Designing a minibinder against a putative pre-16S rRNA nuclease

The target is a bacterial putative pre-16S rRNA nuclease.

Target sequence: MKIMAVDFGEARTGLAVCDRTEFLASPVGVIQERDFETCVKKVAYAAVKELDVGMVVVGLPKNMDGSLGPRAELCDKFARALRALIPLPVETWDERQTTMQAATYLNEMNVRGAKRKEVIDEVAATIILESYLQYRRNQRSKEKE

Starting binder sequence: HLTPRELFNRIQALGIYTKILARRGEMREAYRRFRELKRLARRYGGADAERIVRMVEIYLAQQ

Predicted structure:
Amino acid sequence: MKIMAVDFGEARTGLAVCDRTEFLASPVGVIQERDFETCVKKVAYAAVKELDVGMVVVGLPKNMDGSLGPRAELCDKFARALRALIPLPVETWDERQTTMQAATYLNEMNVRGAKRKEVIDEVAATIILESYLQYRRNQRSKEKE
Amino acid sequence: HLTPRELFNRIQALGIYTKILARRGEMREAYRRFRELKRLARRYGGADAERIVRMVEIYLAQQ
């Protein structure tokens, strides 16, 4: 199934996609949009019209203790708004530390300054999708046992 | 001294960044990062790392 992952942010929203094989996530880009409803519509357009995906996964940046902070609540609201606009399944996915992991990766590769800011959201969205795809592979393996 | 987990995390990071560079037209840097990715994947040894290398290779060929 073709799947799009979303790293929603109040100013910048990262997107990633996989093909029907679900083999590997690829970065798509970043939507720069501060208006919530416009961002929902732009993401809906990307999912349905541009990429023609079978489902969407929205990251939930939960606190380390598993609770929902203000950022995770906004992402959950985003997922609900998107689900209301498109005829596709929209799931949420626990992605604690994904932004920190993206930052750590870019530091280790010595990606700094403006370049880092340009790409970090796409990196985060791709990490979310890779995590979700690994989960799906694990579930398929358990079903075949 | 990287643990297997740290090595795999770096392989994942390089794969993602290589594709971003290529999509943005930075092909010389993309191939430099891809060579590093291949070296780390050989050191790690495993189907998941080999899959990452293969998919990034295909992505680069399509740019």

Nothing here comes from a binding experiment; all structures and outcomes are computed predictions.

Round 1. Problem: Will glutamate in place of Arg24, in the binder's first helix, let it engage the target more strongly? Solution: No, about as strongly, by prediction, so the starting design remains the parent, the best design so far. Arginine rests against target Glu118 and Val119 and forms a salt bridge with Glu118. Glutamate pairs with target Lys115 instead, while binder Glu26 loses its bridge to that lysine. The exchanges may roughly cancel.

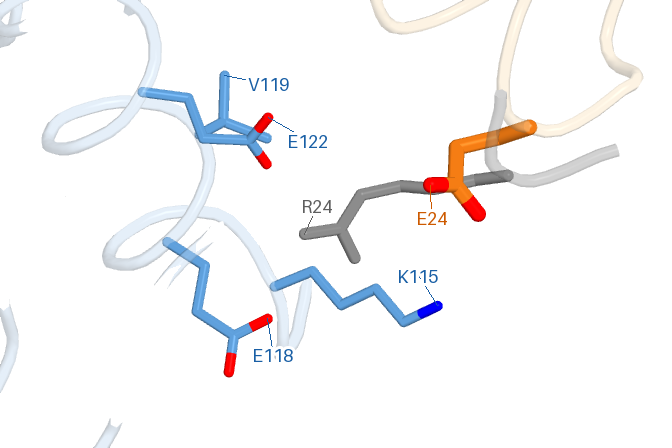
Glutamate (orange) in place of binder Arg24 (gray), with target Lys115, Glu118, Val119 and Glu122 in blue. Throughout, dashed lines are the polar contacts of just the one model drawn; the discussion ignores those that don't recur across predictions.

Round 2. Problem: The claim is that asparagine in place of Arg24 makes a better binder than the parent. Agree or disagree? Solution: Disagree; predicted binding is about equal, and the parent stays. The shorter, neutral asparagine finds no lasting partner, while binder Arg23 gains a hydrogen bond to the backbone of target Val28. Arg24's contacts seem dispensable in this parent.

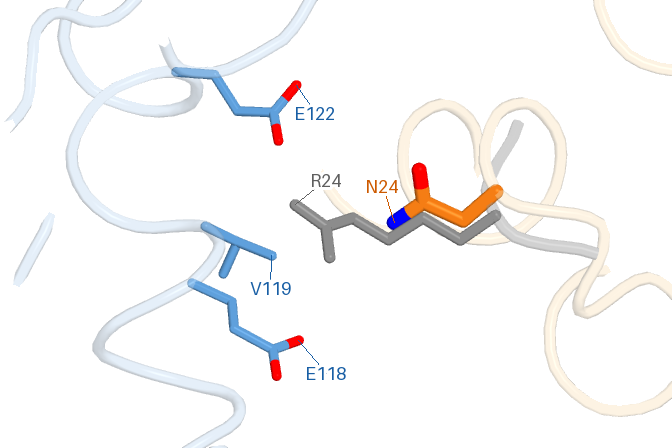
Asparagine in place of binder Arg24, with target Glu118, Val119 and Glu122.

Round 3. Problem: Is binding diminished with valine in place of Arg23, in the binder's first helix? Solution: Yes, predicted binding is diminished, and arginine stays. Valine touches target Pro27 but cannot reproduce arginine's salt bridge with target Glu122. New packing by binder Ile20 and Tyr59 apparently fails to make up for the missing charge pair.

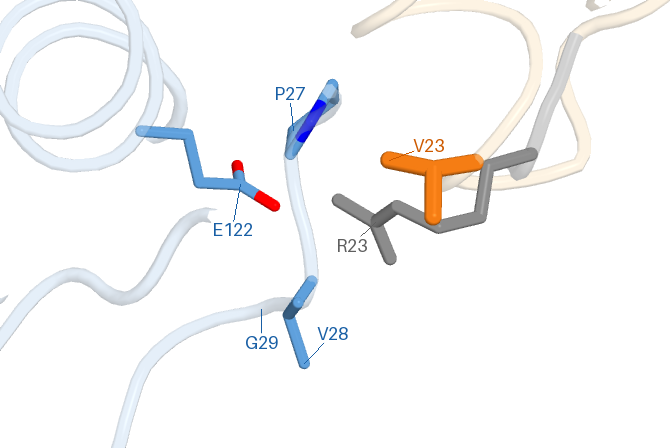
Valine in place of binder Arg23, with target Pro27, Val28, Gly29 and Glu122.

Round 4. Problem: Does glutamine in place of Met55, in the binder's third helix, sacrifice binding strength? Solution: No, predicted strength improves, and this variant becomes the parent. Methionine lies against target Phe23 and Leu24. Glutamine gives up Leu24 but still touches Phe23 and adds a hydrogen bond to its backbone, so an amide of similar length may suit this spot better. Binder Gln12 and Ile16 also gain contacts with target Tyr105, which could contribute.

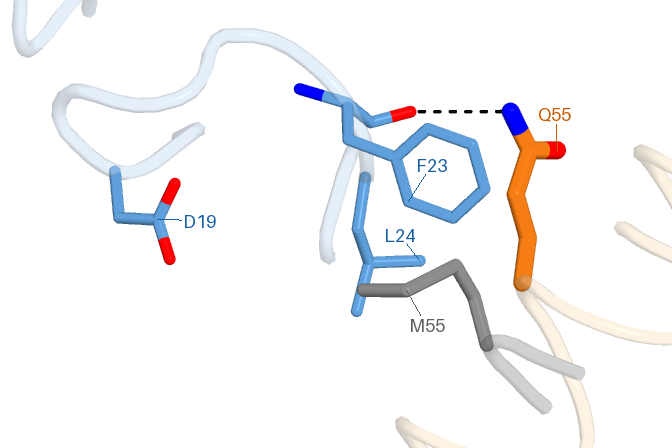
Glutamine in place of binder Met55, with target Asp19, Phe23 and Leu24.

Round 5. Problem: How does a binder with asparagine in place of Arg24 stack up against the new parent? Solution: Behind it in predicted binding, so the change is dropped. Here arginine bridges to target Glu118 and Glu122 and touches Val119, and asparagine keeps none of this. Binder Arg23 also loses its packing against target Pro27 and Val28. The same change is neutral in round 2, suggesting that its cost depends on the surrounding design.

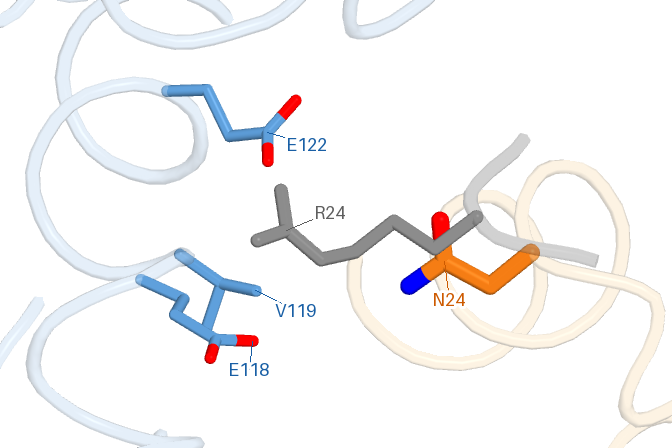
Asparagine in place of binder Arg24, with target Glu118, Val119 and Glu122.

Round 6. Problem: Will glutamine in place of Tyr17, in the first helix, let the binder engage the target more strongly? Solution: No, far less strongly, by prediction, and tyrosine stays. Its ring sits against target Leu106, Met109 and Val111, a hydrophobic patch that a smaller, polar side chain probably covers poorly. That explanation is tentative, because the variant cannot be placed reliably on the target.

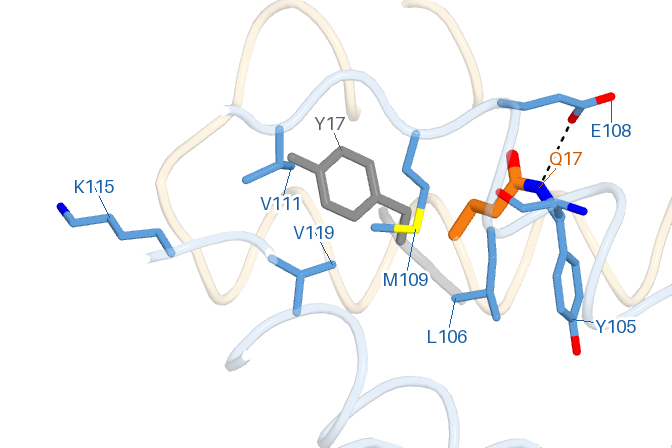
Glutamine in place of binder Tyr17, with target residues including Leu106, Met109 and Val111.

Round 7. Problem: Arginine in place of Gln55 is claimed to give a better binder than the parent. Agree or disagree? Solution: Disagree; it is predicted to bind worse, and glutamine stays. Arginine preserves the packing and backbone hydrogen bond at target Phe23 and also reaches Leu24. However, it brings a positive charge near target Arg137, and repulsion may outweigh the added contact.

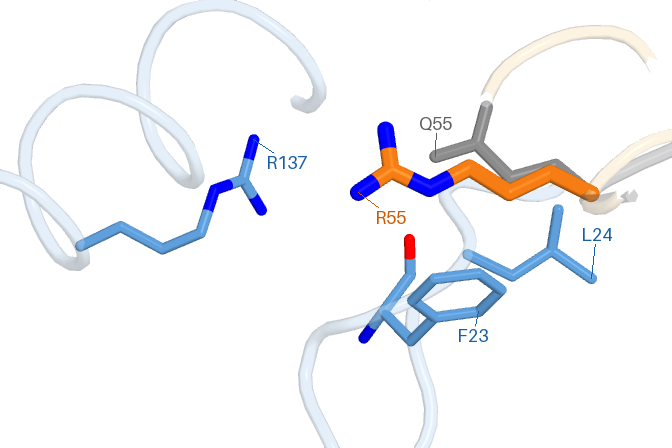
Arginine in place of binder Gln55, with target Phe23, Leu24 and Arg137.

Round 8. Problem: Is binding diminished when the binder has glutamate in place of Gln55? Solution: Yes, modelled binding is diminished, so the parent stands. Glutamate nestles against target Phe23 and Leu24 but loses the backbone hydrogen bond, plausibly because its carboxylate cannot donate one as glutamine's amide can. Binder Lys19 also loses a salt bridge with target Glu130.

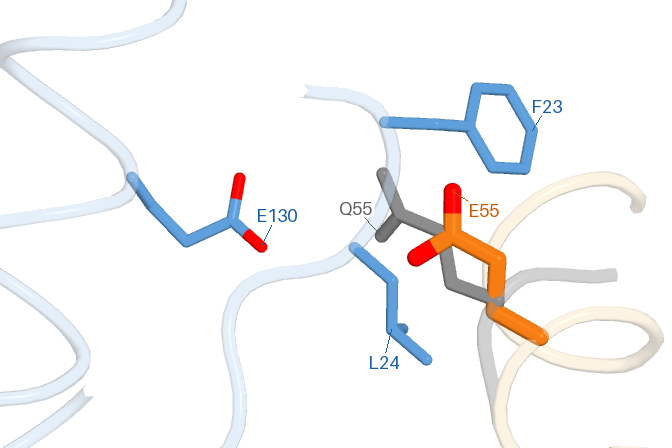
Glutamate in place of binder Gln55, with target Phe23, Leu24 and Glu130.

Round 9. Problem: Does valine in place of Ala13, in the binder's first helix, sacrifice binding strength? Solution: No, computed strength improves, and valine joins Gln55 in the parent. Alanine touches target Tyr105 and Met109, whereas valine also reaches Leu106 and Val123. Its branched side chain probably fills hydrophobic space that alanine leaves open. Nearby, binder Gln12 switches its hydrogen bond from target Tyr105 to Glu130.

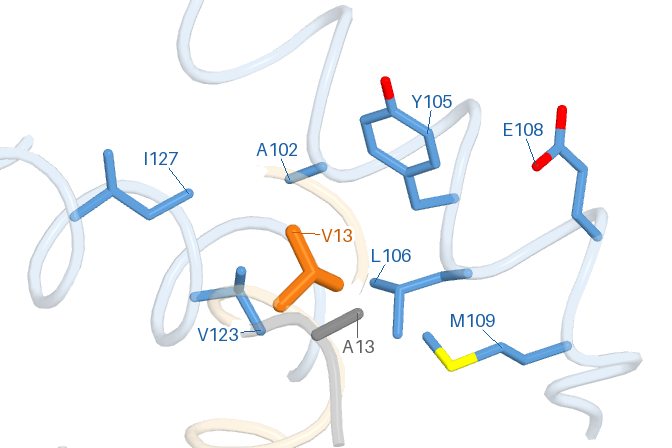
Valine in place of binder Ala13, with target residues including Tyr105, Leu106, Met109 and Val123.

Round 10. Problem: With glutamate in place of Arg51, in its third helix, how does the binder stack up against the parent? Solution: Behind it in predicted binding, so arginine stays. Arginine leans on target Phe23 and Arg137 despite sharing the latter's charge. Glutamate removes that repulsion but touches only Phe23 and forms no salt bridge. Lost packing, including some by binder Gln12 and Ile16, might matter, but the cause is unclear.

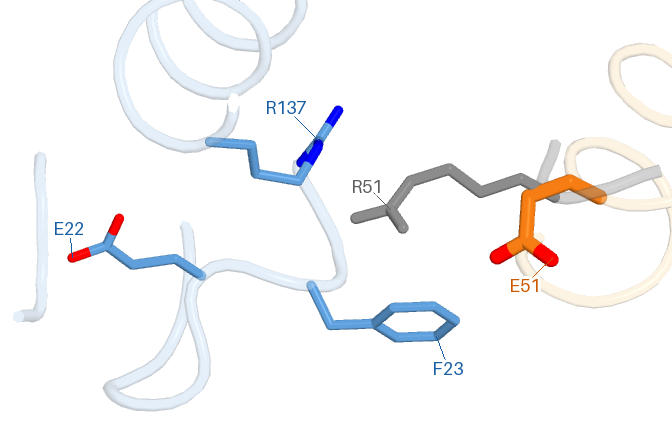
Glutamate in place of binder Arg51, with target Glu22, Phe23 and Arg137.

Round 11. Problem: Will threonine in place of Ile20, in the first helix, let the binder engage the target more strongly? Solution: No, it is predicted to engage far less strongly, and isoleucine stays. Isoleucine fits among target Pro27, Val119 and Glu122, while threonine no longer reaches Pro27. A smaller side chain bearing a hydroxyl probably suits this largely nonpolar contact poorly. Binder Gln12 and Val13 lose contacts too.

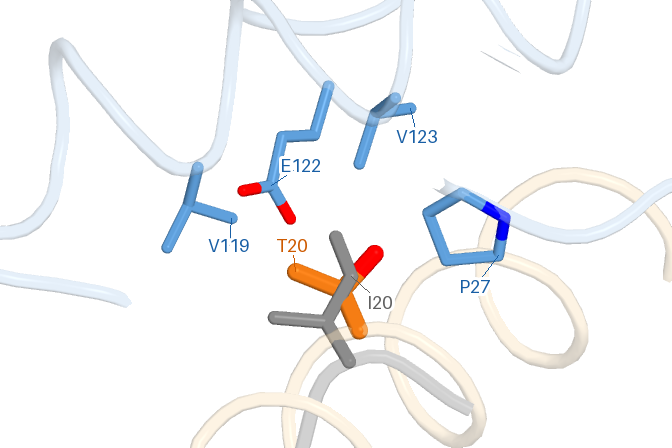
Threonine in place of binder Ile20, with target Pro27, Val119, Glu122 and Val123.

Round 12. Problem: The claim is that aspartate in place of Asn9, in the first helix, makes a better binder than the parent. Agree or disagree? Solution: Agree; it is predicted to bind better and becomes the parent. Aspartate retains asparagine's contact with target Tyr105 and adds a hydrogen bond to target Gln101. A carboxylate is a good acceptor for glutamine's amide, and with other contacts unchanged, this bond is the likely source of the gain.

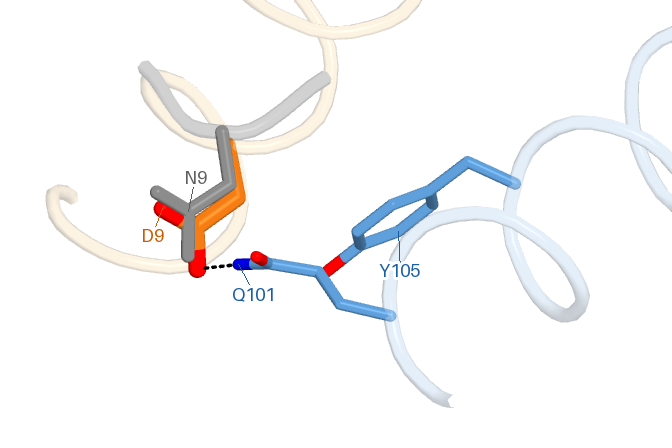
Aspartate in place of binder Asn9, with target Gln101 and Tyr105.

Round 13. Problem: Is binding diminished when this parent receives glutamate in place of Arg24? Solution: No, predicted binding is essentially undiminished, though no better, and the parent stays. Arginine now touches target Lys115 and pairs with Glu122, while glutamate holds no consistent target contact. As in round 1, arginine's salt bridge appears expendable. The contacts do not explain why losing it is tolerated here but not in round 5.

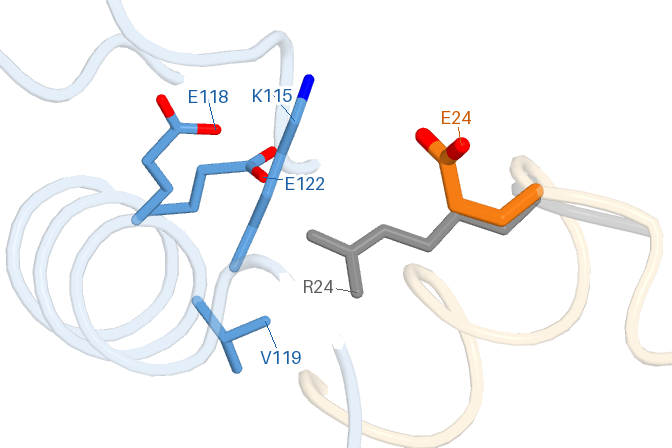
Glutamate in place of binder Arg24, with target Lys115, Glu118, Val119 and Glu122.

Round 14. Problem: Does glutamate in place of Arg51 in the current parent sacrifice binding strength? Solution: Yes, predicted strength is sacrificed, and arginine again stays. Here arginine merely sits near the like-charged target Arg137, while glutamate touches target Phe23 and binder Asp9 gains a hydrogen bond to target Tyr105. These shifts look favorable, so they leave the result unexplained.

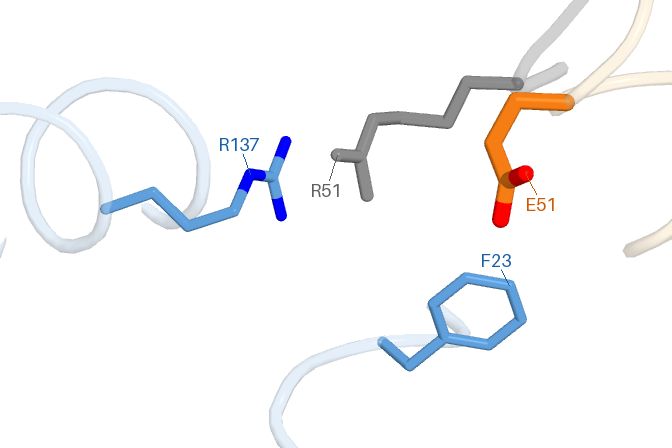
Glutamate in place of binder Arg51, with target Phe23 and Arg137.

Round 15. Problem: How does a binder with alanine in place of Val13 stack up against the parent? Solution: Behind it in modelled binding, so valine is kept. Alanine still meets target Tyr105 but gives up Leu106, Met109 and Val123. This reversal of round 9 supports the inference that filling the hydrophobic space matters, even with binder Asp9 present.

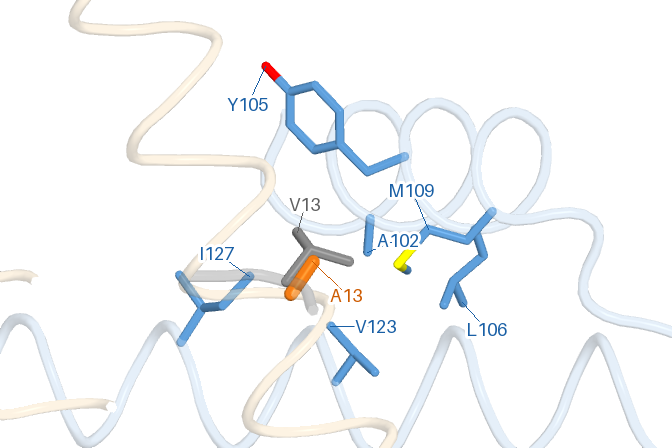
Alanine in place of binder Val13, with target residues including Tyr105, Leu106, Met109 and Val123.

Round 16. Problem: Will leucine in place of Ile58, in the third helix, let the binder engage the target more strongly? Solution: No, about as strongly, by prediction, and isoleucine stays. Both side chains lie against target Phe23. Leucine adds target Leu24, while binder Arg24 loses touch with target Lys115. Either hydrophobic shape seems adequate here.

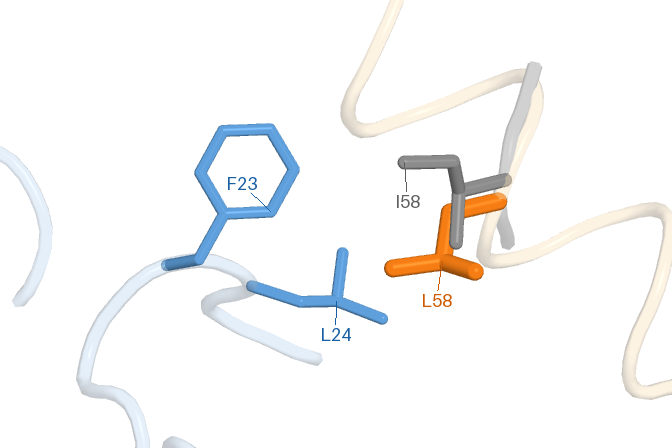
Leucine in place of binder Ile58, with target Phe23 and Leu24.

The best design overall comes from round 12, with aspartate in place of Asn9, valine in place of Ala13 and glutamine in place of Met55. It is predicted to bind far better than the starting design, and its interface is modelled with confidence.

Final binder sequence: HLTPRELFDRIQVLGIYTKILARRGEMREAYRRFRELKRLARRYGGADAERIVRQVEIYLAQQ

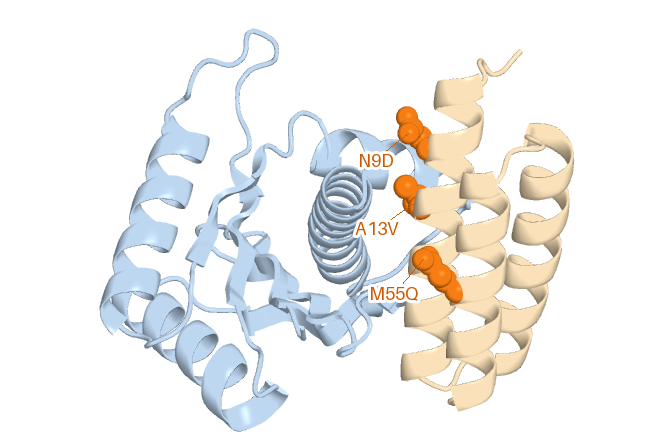
The whole final complex, with the target pale blue, the binder pale orange and the side chains that differ from the start as orange spheres.

The predictions favor a binder whose first helix carries a hydrophobic face: valine at 13 against target Tyr105, Leu106, Met109 and Val123, tyrosine at 17 against target Leu106, Val111 and Val119, and isoleucine at 20 against target Pro27, Val119 and Glu122. Around that face they favor matched polar partners, with binder Asp9 bonding to target Gln101 and binder Arg23 pairing with target Glu122. On the third helix, they prefer a neutral amide at binder position 55 that can bond to the backbone of target Phe23.

Binder position 58 accepts isoleucine or leucine, and position 24 usually tolerates the replacements tried without gaining from them. Above all, the predictions argue against smaller, polar side chains at binder positions 17 and 20. They also disfavor alanine at 13, valine at 23, either charge at 55, and glutamate at 51, however inviting the nearby target Arg137 makes it look.